Side-chain changes in a minibinder against a uracil-DNA glycosylase-like protein

A site made largely of polar, charged loops poses a chemical problem: water already satisfies its groups, so a binder must replace the hydrogen bonds it displaces while covering scattered nonpolar side chains. The target here, a uracil-DNA glycosylase-like domain-containing protein from Sphingobacteriaceae, presented such a site to a 94-residue minibinder. All structures, and every gain, loss or neutral effect, were computed rather than measured.

Target sequence: MPVILHKFRDHKVSAQTEILMLGTFNPDVEDGPDFFHGRQRNFLWHLLPICWGLESLKEAPLADKQAFMAEYKVDFADIIHSLDIPEGEDGNVDDAFEDSHVHEWKDIIALIDTLPNLKAVYFTRKTFNGITNMRGQVVAIAKHCQQKGIRMCKVETPAKFFSEEKQKQWIDTIVLQKTCLRP

Starting binder: GLSKKEKKELAKVASVLIPYVSKILRRYRAFKYPQNKILSGSGGGPSPYEKKLTAGMSEKAKKKVRAIFDKIAEILDYIEWFLEKLHEALLNLQ

The binder initially met the target through helix 1, the loop after it, and helix 3.

1. The first change was Asn92→Val in the binder, and the predicted outcome was a gain of affinity. Neither side chain, near the end of helix 3, made a lasting contact with the target. Elsewhere, binder Tyr33 gained packing against target Asp94, binder Lys37 hydrogen-bonded to the backbone of target Asn92, and a like-charge approach between binder Glu80 and target Asp94 disappeared. The contacts did not explain how valine would cause these shifts. Val92 was carried forward.

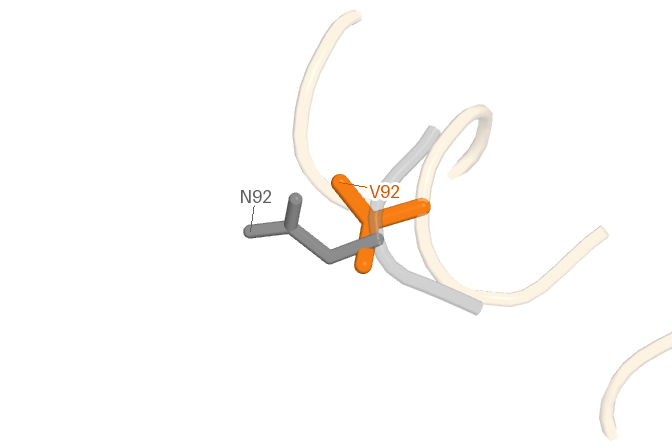
Asn92→Val, with the old side chain gray and the new one orange; target residues, blue in close-ups, are too distant to appear here. Dashes in these pictures mark polar contacts in a single prediction; the text follows the consensus of the predictions, so the two can differ.

2. With Tyr33→Arg, the binder appeared in the model to bind about as tightly as the best design so far. On helix 1, tyrosine had rested against target Val93 and Asp94. Arginine formed a salt bridge with Asp94 instead, while binder Glu80 lost its bridge to target Lys160. The gains and losses may have cancelled, and Tyr33 stayed.

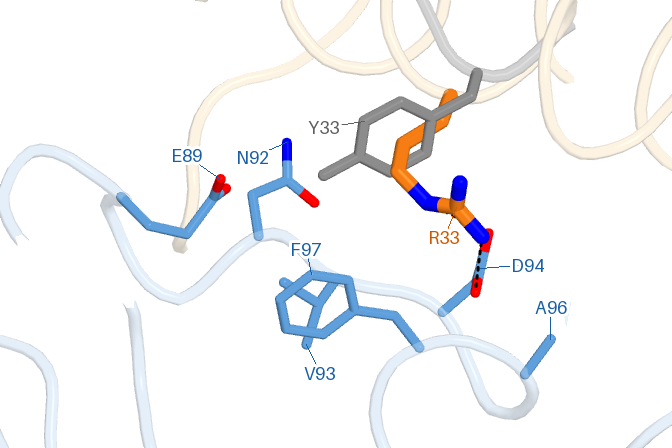
Tyr33→Arg, with target residues including Glu89, Val93, Asp94 and Phe97.

3. Gly45→His gave what was predicted to be a poorer binder than the best design so far. This loop glycine had no persistent target contact, and histidine only grazed target Asp31. Binder Lys37 lost its salt bridge to target Asp90, and binder Lys37 and Ser40 lost hydrogen bonds to target Asn92. The side chain may have restricted the loop's shape while offering little in return. Glycine was kept.

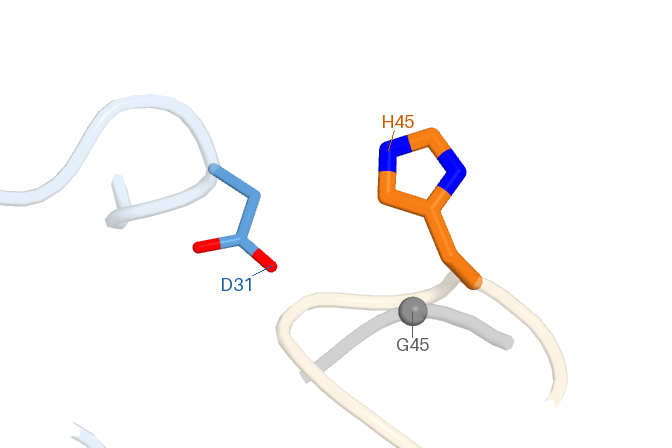
Gly45→His beside target Asp31.

4. The Trp81→Val design outperformed the best design so far in computed binding. On helix 3, tryptophan had hydrogen-bonded to target Glu156 and lain against target Phe161. Valine kept only the Phe161 contact, but binder Lys85 was also no longer close to the like-charged target Lys126. A compact nonpolar group apparently sufficed against the phenyl ring, and reduced repulsion may have helped. Val81 was carried forward.

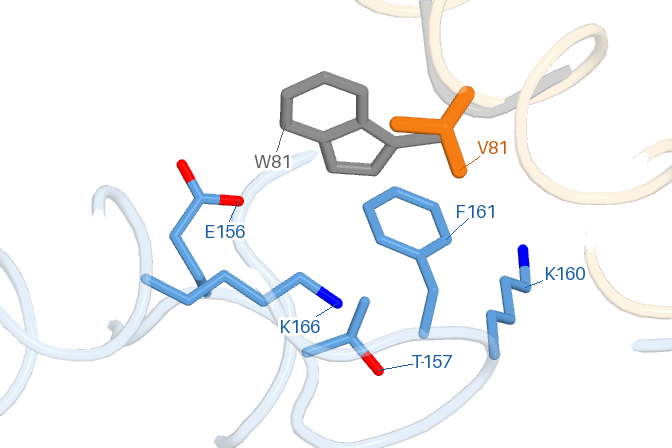
Trp81→Val, with target residues including Glu156, Lys160 and Phe161.

5. When Asp77→Glu was made, the binder was predicted to bind worse. Both helix 3 side chains touched target Lys160, but only aspartate formed a salt bridge with target Arg41. Since the charge was unchanged, the extra methylene probably carried the carboxylate out of position. Asp77 was retained.

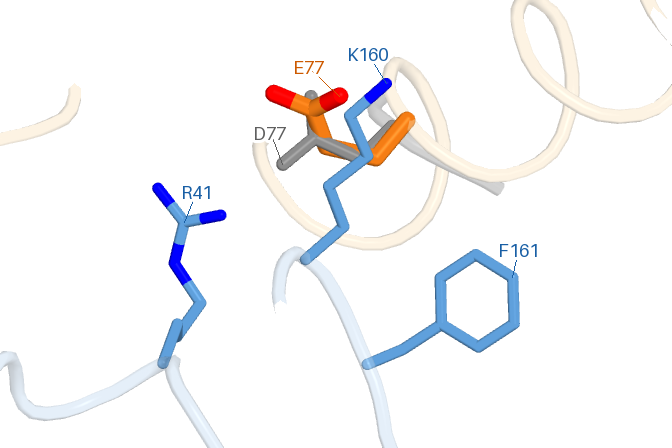
Asp77→Glu with target Arg41, Lys160 and Phe161.

6. For Gly43→Trp, the predicted outcome was a large loss of affinity. The loop glycine's backbone had hydrogen-bonded to target Asp31. Tryptophan bonded through its backbone to target Arg39 and pressed against target Phe25, Pro27, Val29, Leu83, Ile85 and Val93. However, the whole binder shifted, and its Leu25 and Arg29 lost their packing and hydrogen bond, respectively, to target Asn129. Accommodating the indole seemingly cost more than its packing repaid. Gly43 stayed.

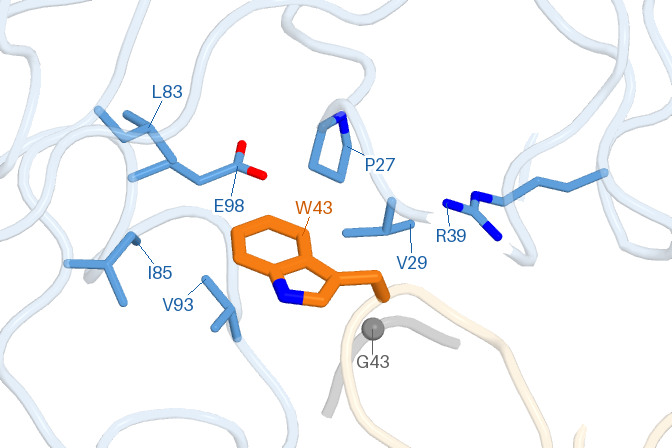
Gly43→Trp, with the old binder laid onto the new pose, among target residues including Pro27, Val29, Ile85 and Val93.

7. With Tyr33→Arg, now in the design carrying Val81, the modelled binder appeared to hold the target about as tightly as the best design so far. Tyrosine's hydrogen bond to target Glu89 and packing against target Val93 and Asp94 gave way to a salt bridge with Asp94 and contact with target Phe97. Binder Ser22 also gained a hydrogen bond to target Asn129, and binder Arg29 met target Ala96. This acidic, partly nonpolar patch seemed to accept either chemistry. Tyrosine was kept.

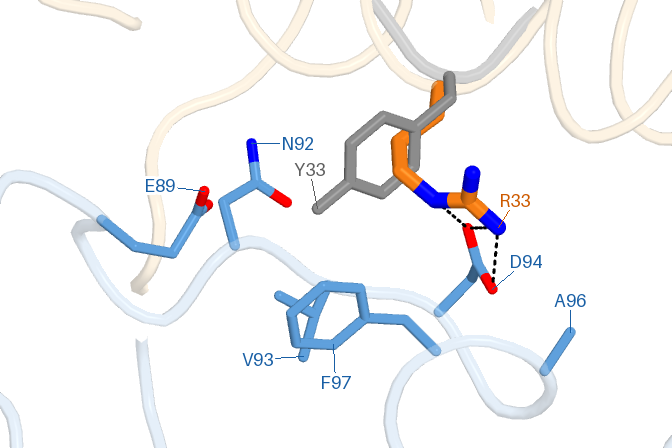
Tyr33→Arg near target Glu89, Val93, Asp94, Ala96 and Phe97.

8. Gly41→Ser yielded a binder expected to be poorer than the best design so far. Glycine had only brushed target Arg39 and Asn92, whereas serine hydrogen-bonded to target Asp31. The contacts did not explain the loss, although the loop may need backbone angles that glycine adopts more easily. The change was dropped.

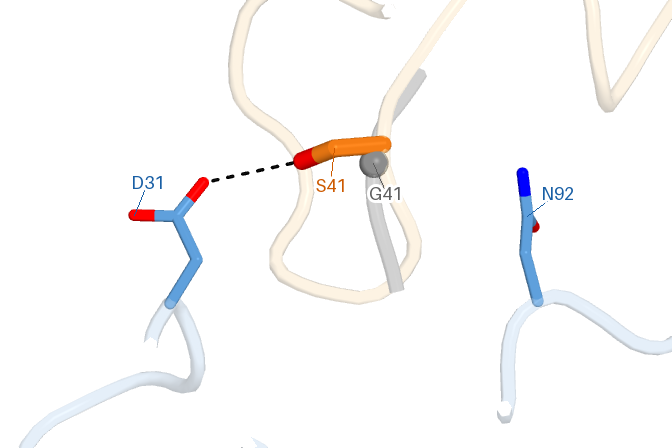
Gly41→Ser with target Asp31 and Asn92.

9. The Glu84→Tyr design underperformed the best design so far in predicted binding. From helix 3, glutamate had made a salt bridge with target Arg125 and a hydrogen bond with target Thr127. Tyrosine preserved only the packing against target Asn129, while binder Leu25 lost contact with that asparagine and binder Arg29 lost its hydrogen bond to it. New backbone bonds from the binder's loop glycines to target Asp31 and Arg39 apparently could not make up for the missing carboxylate. Glu84 remained.

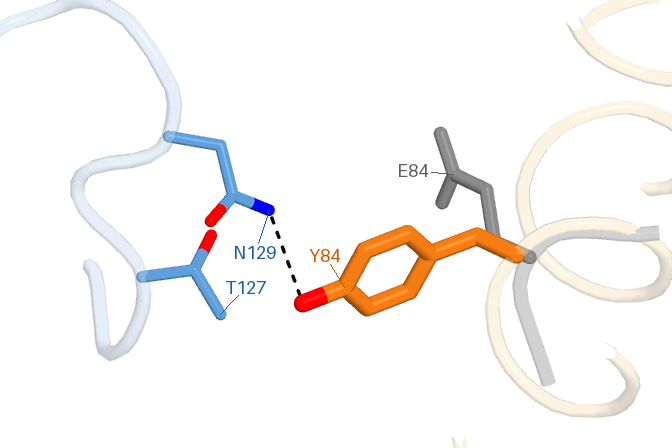
Glu84→Tyr near target Thr127 and Asn129, with the old binder superimposed on the new pose.

10. Once Gly44→Tyr was made, the binder was computed to bind worse. Glycine had lightly touched target Asp31 and Arg39. Tyrosine lay against both, as well as target Gly32 and Pro33, and hydrogen-bonded to Arg39. Hydrogen bonds to target Asn92 passed from binder Lys37 and Ser40 to binder Tyr33 and Gly41, suggesting that the ring forced a less favorable loop arrangement. Gly44 was kept.

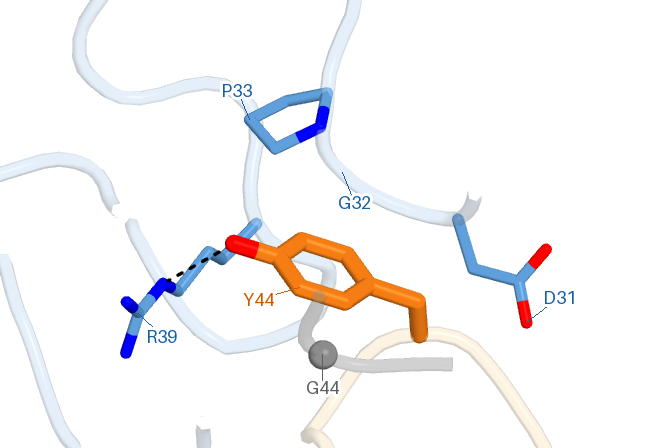
Gly44→Tyr with target Asp31, Gly32, Pro33 and Arg39.

11. For Arg29→Ser, the predicted outcome was a loss of affinity. Although close to the positive target Arg125, this helix 1 arginine had lain against target Asn129 and hydrogen-bonded to its backbone. Serine made no stable contact. Binder Leu25 also left Asn129, and binder Glu84 lost its bonds to target Arg125 and Thr127. Arginine probably supported this network enough to outweigh the repulsion, and it was retained.

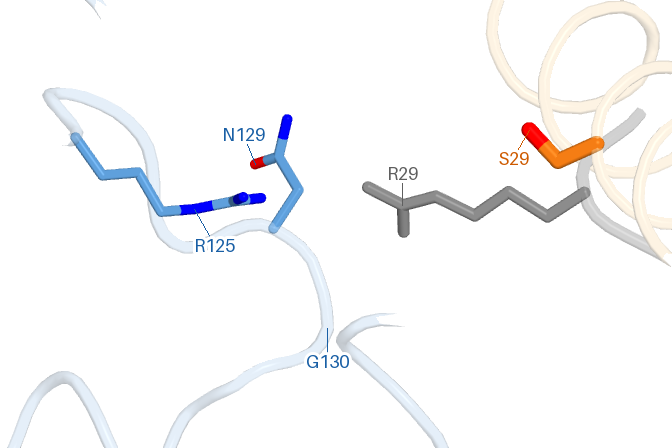
Arg29→Ser with target Arg125, Asn129 and Gly130.

12. With Gly44→Trp, the binder appeared in the prediction to bind far less tightly. Glycine's glancing contacts were replaced by packing against target Asp31, Gly32 and Pro33, but the binder moved on the target. Its Leu25 left target Asn129, and its Lys37 and Ser40 lost their hydrogen bonds to target Asn92. As with tyrosine, a bulky ring seemed to disturb the loop's fit. The change was discarded.

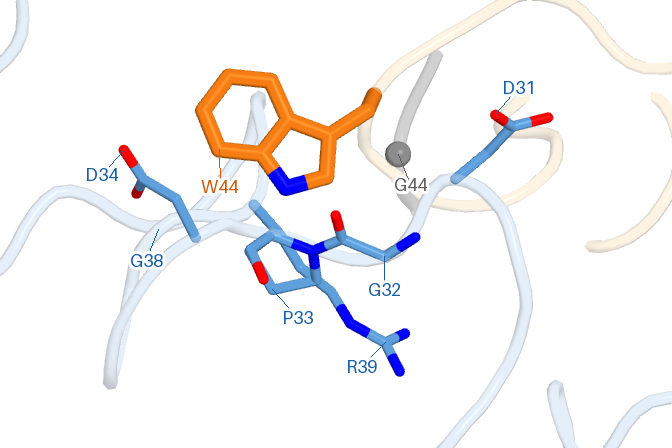
Gly44→Trp, with the old binder overlaid on the new pose, near target Asp31, Gly32, Pro33 and Arg39.

13. Arg29→Phe produced a binder modelled as poorer than the best design so far. The ring settled against target Asp94, giving up arginine's contacts with target Asn129. Also lost were the contacts of binder Leu25, Tyr33 and Glu84 with target Asn129, Glu89 and Arg125, respectively. Taken with serine, this suggested that the position needed both reach and a hydrogen-bond donor. Arg29 stayed.

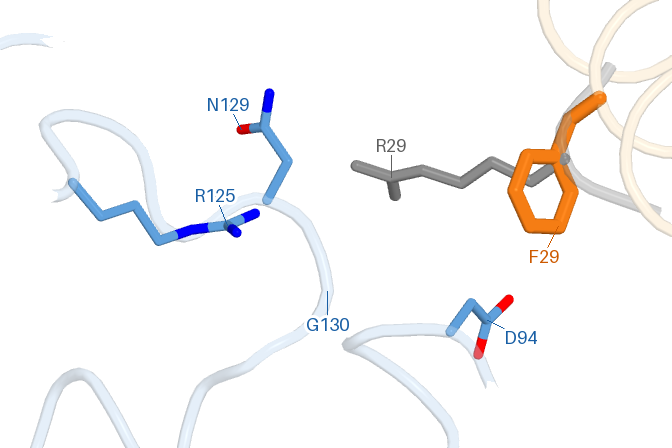
Arg29→Phe with target Asp94, Arg125, Asn129 and Gly130.

14. The Asn36→Met design roughly paralleled the best design so far in computed binding. On helix 1, a backbone hydrogen bond to target Asn92 gave way to faint contacts with target Arg41 and Asn92, and binder Lys32 approached the like-charged target Lys160. These differences apparently mattered little. Asn36 was left in place.

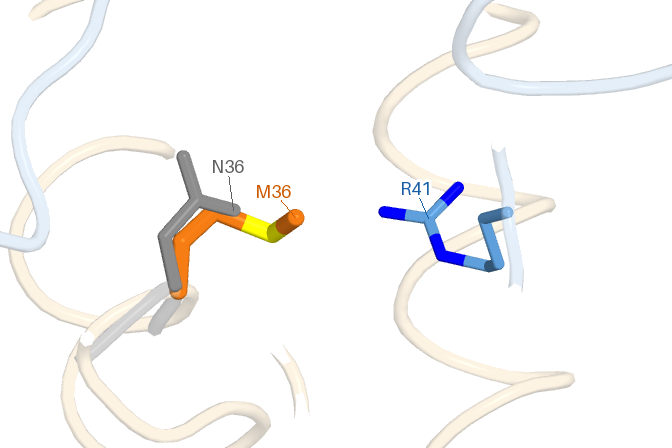
Asn36→Met beside target Arg41.

15. When Ser42→Met was made, the binder was predicted to bind better. The loop serine had touched target Val29 and Asn92. Methionine kept the backbone bond to target Arg39, lay against target Ile4, Pro27, Val29, Glu89 and Asp90, and added a backbone-to-backbone bond with Asp90. Binder Lys37 lost its bonds to target Asp90 and Asn92, while binder Ser40 now paired with the backbone of Asn92. Binder Ser22 and Lys32 gained bonds to target Asn129 and Asp94, respectively. The flexible thioether chain probably covered a nonpolar patch without straining the loop. Met42 was carried forward.

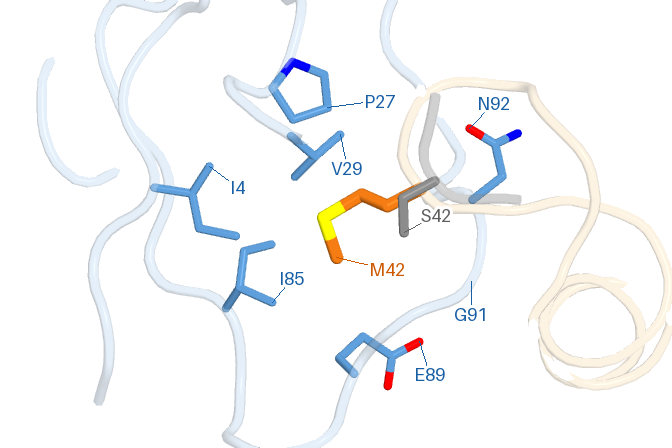
Ser42→Met among target residues including Ile4, Pro27, Val29 and Glu89.

16. For Met42→His, the predicted outcome was a large loss of affinity. Histidine retained the backbone bond to target Arg39 but lost target Ile4, Pro27 and Glu89, lying against target Val29, Asp31, Asp90, Gly91 and Asn92. The bonds that binder Ser22, Lys32 and Ser40 had gained alongside methionine disappeared, although Ser40 recovered its earlier one. A rigid, polar ring seemed ill suited to the nonpolar patch. Met42 was kept.

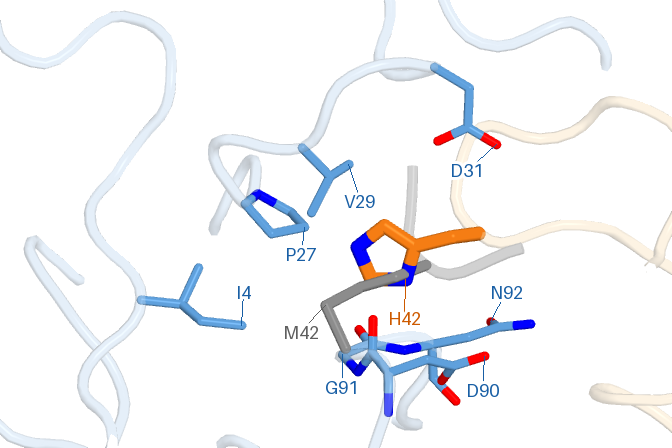
Met42→His among target residues including Ile4, Pro27, Val29 and Asp90.

The best design overall was design 15, Ser42→Met/Trp81→Val/Asn92→Val. It was predicted to bind far better than the start, and its interface was modelled with confidence.

Final binder: GLSKKEKKELAKVASVLIPYVSKILRRYRAFKYPQNKILSGMGGGPSPYEKKLTAGMSEKAKKKVRAIFDKIAEILDYIEVFLEKLHEALLVLQ

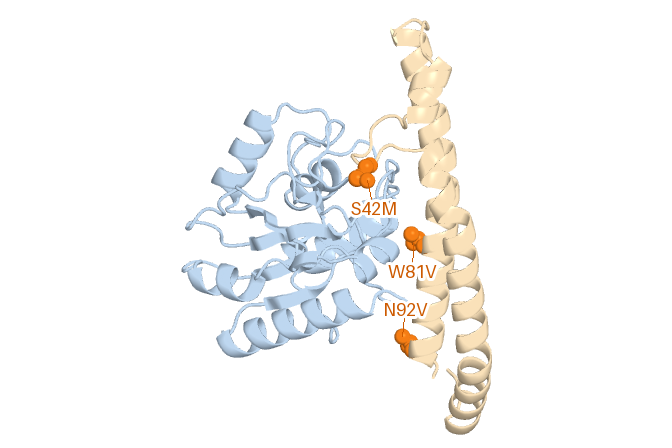
The final complex, with the target pale blue, the binder pale orange and the side chains that differ from the start as orange spheres.

In the binder's loop, the predictions favored a flexible nonpolar side chain at position 42, reaching target Ile4, Pro27 and Val29, flanked by glycines at 41, 43, 44 and 45. In the final model, the last three bonded to target Asp31 through their backbones. On helix 1, they favored a long hydrogen-bond donor, Arg29, facing target Asn129, while accepting tyrosine or arginine at 33 and asparagine or methionine at 36. On helix 3, they favored the short carboxylate of Asp77 for target Arg41, Glu84 for target Arg125 and Thr127, and compact Val81 against target Phe161. Binder Val92 helped without a direct contact.

The predictions argued against histidine at 42, serine or phenylalanine at 29, a longer acid at 77, tyrosine at 84, and replacement of the loop glycines, especially by tryptophan at 43 or 44. Added local packing was of little use when it displaced the rest of the interface.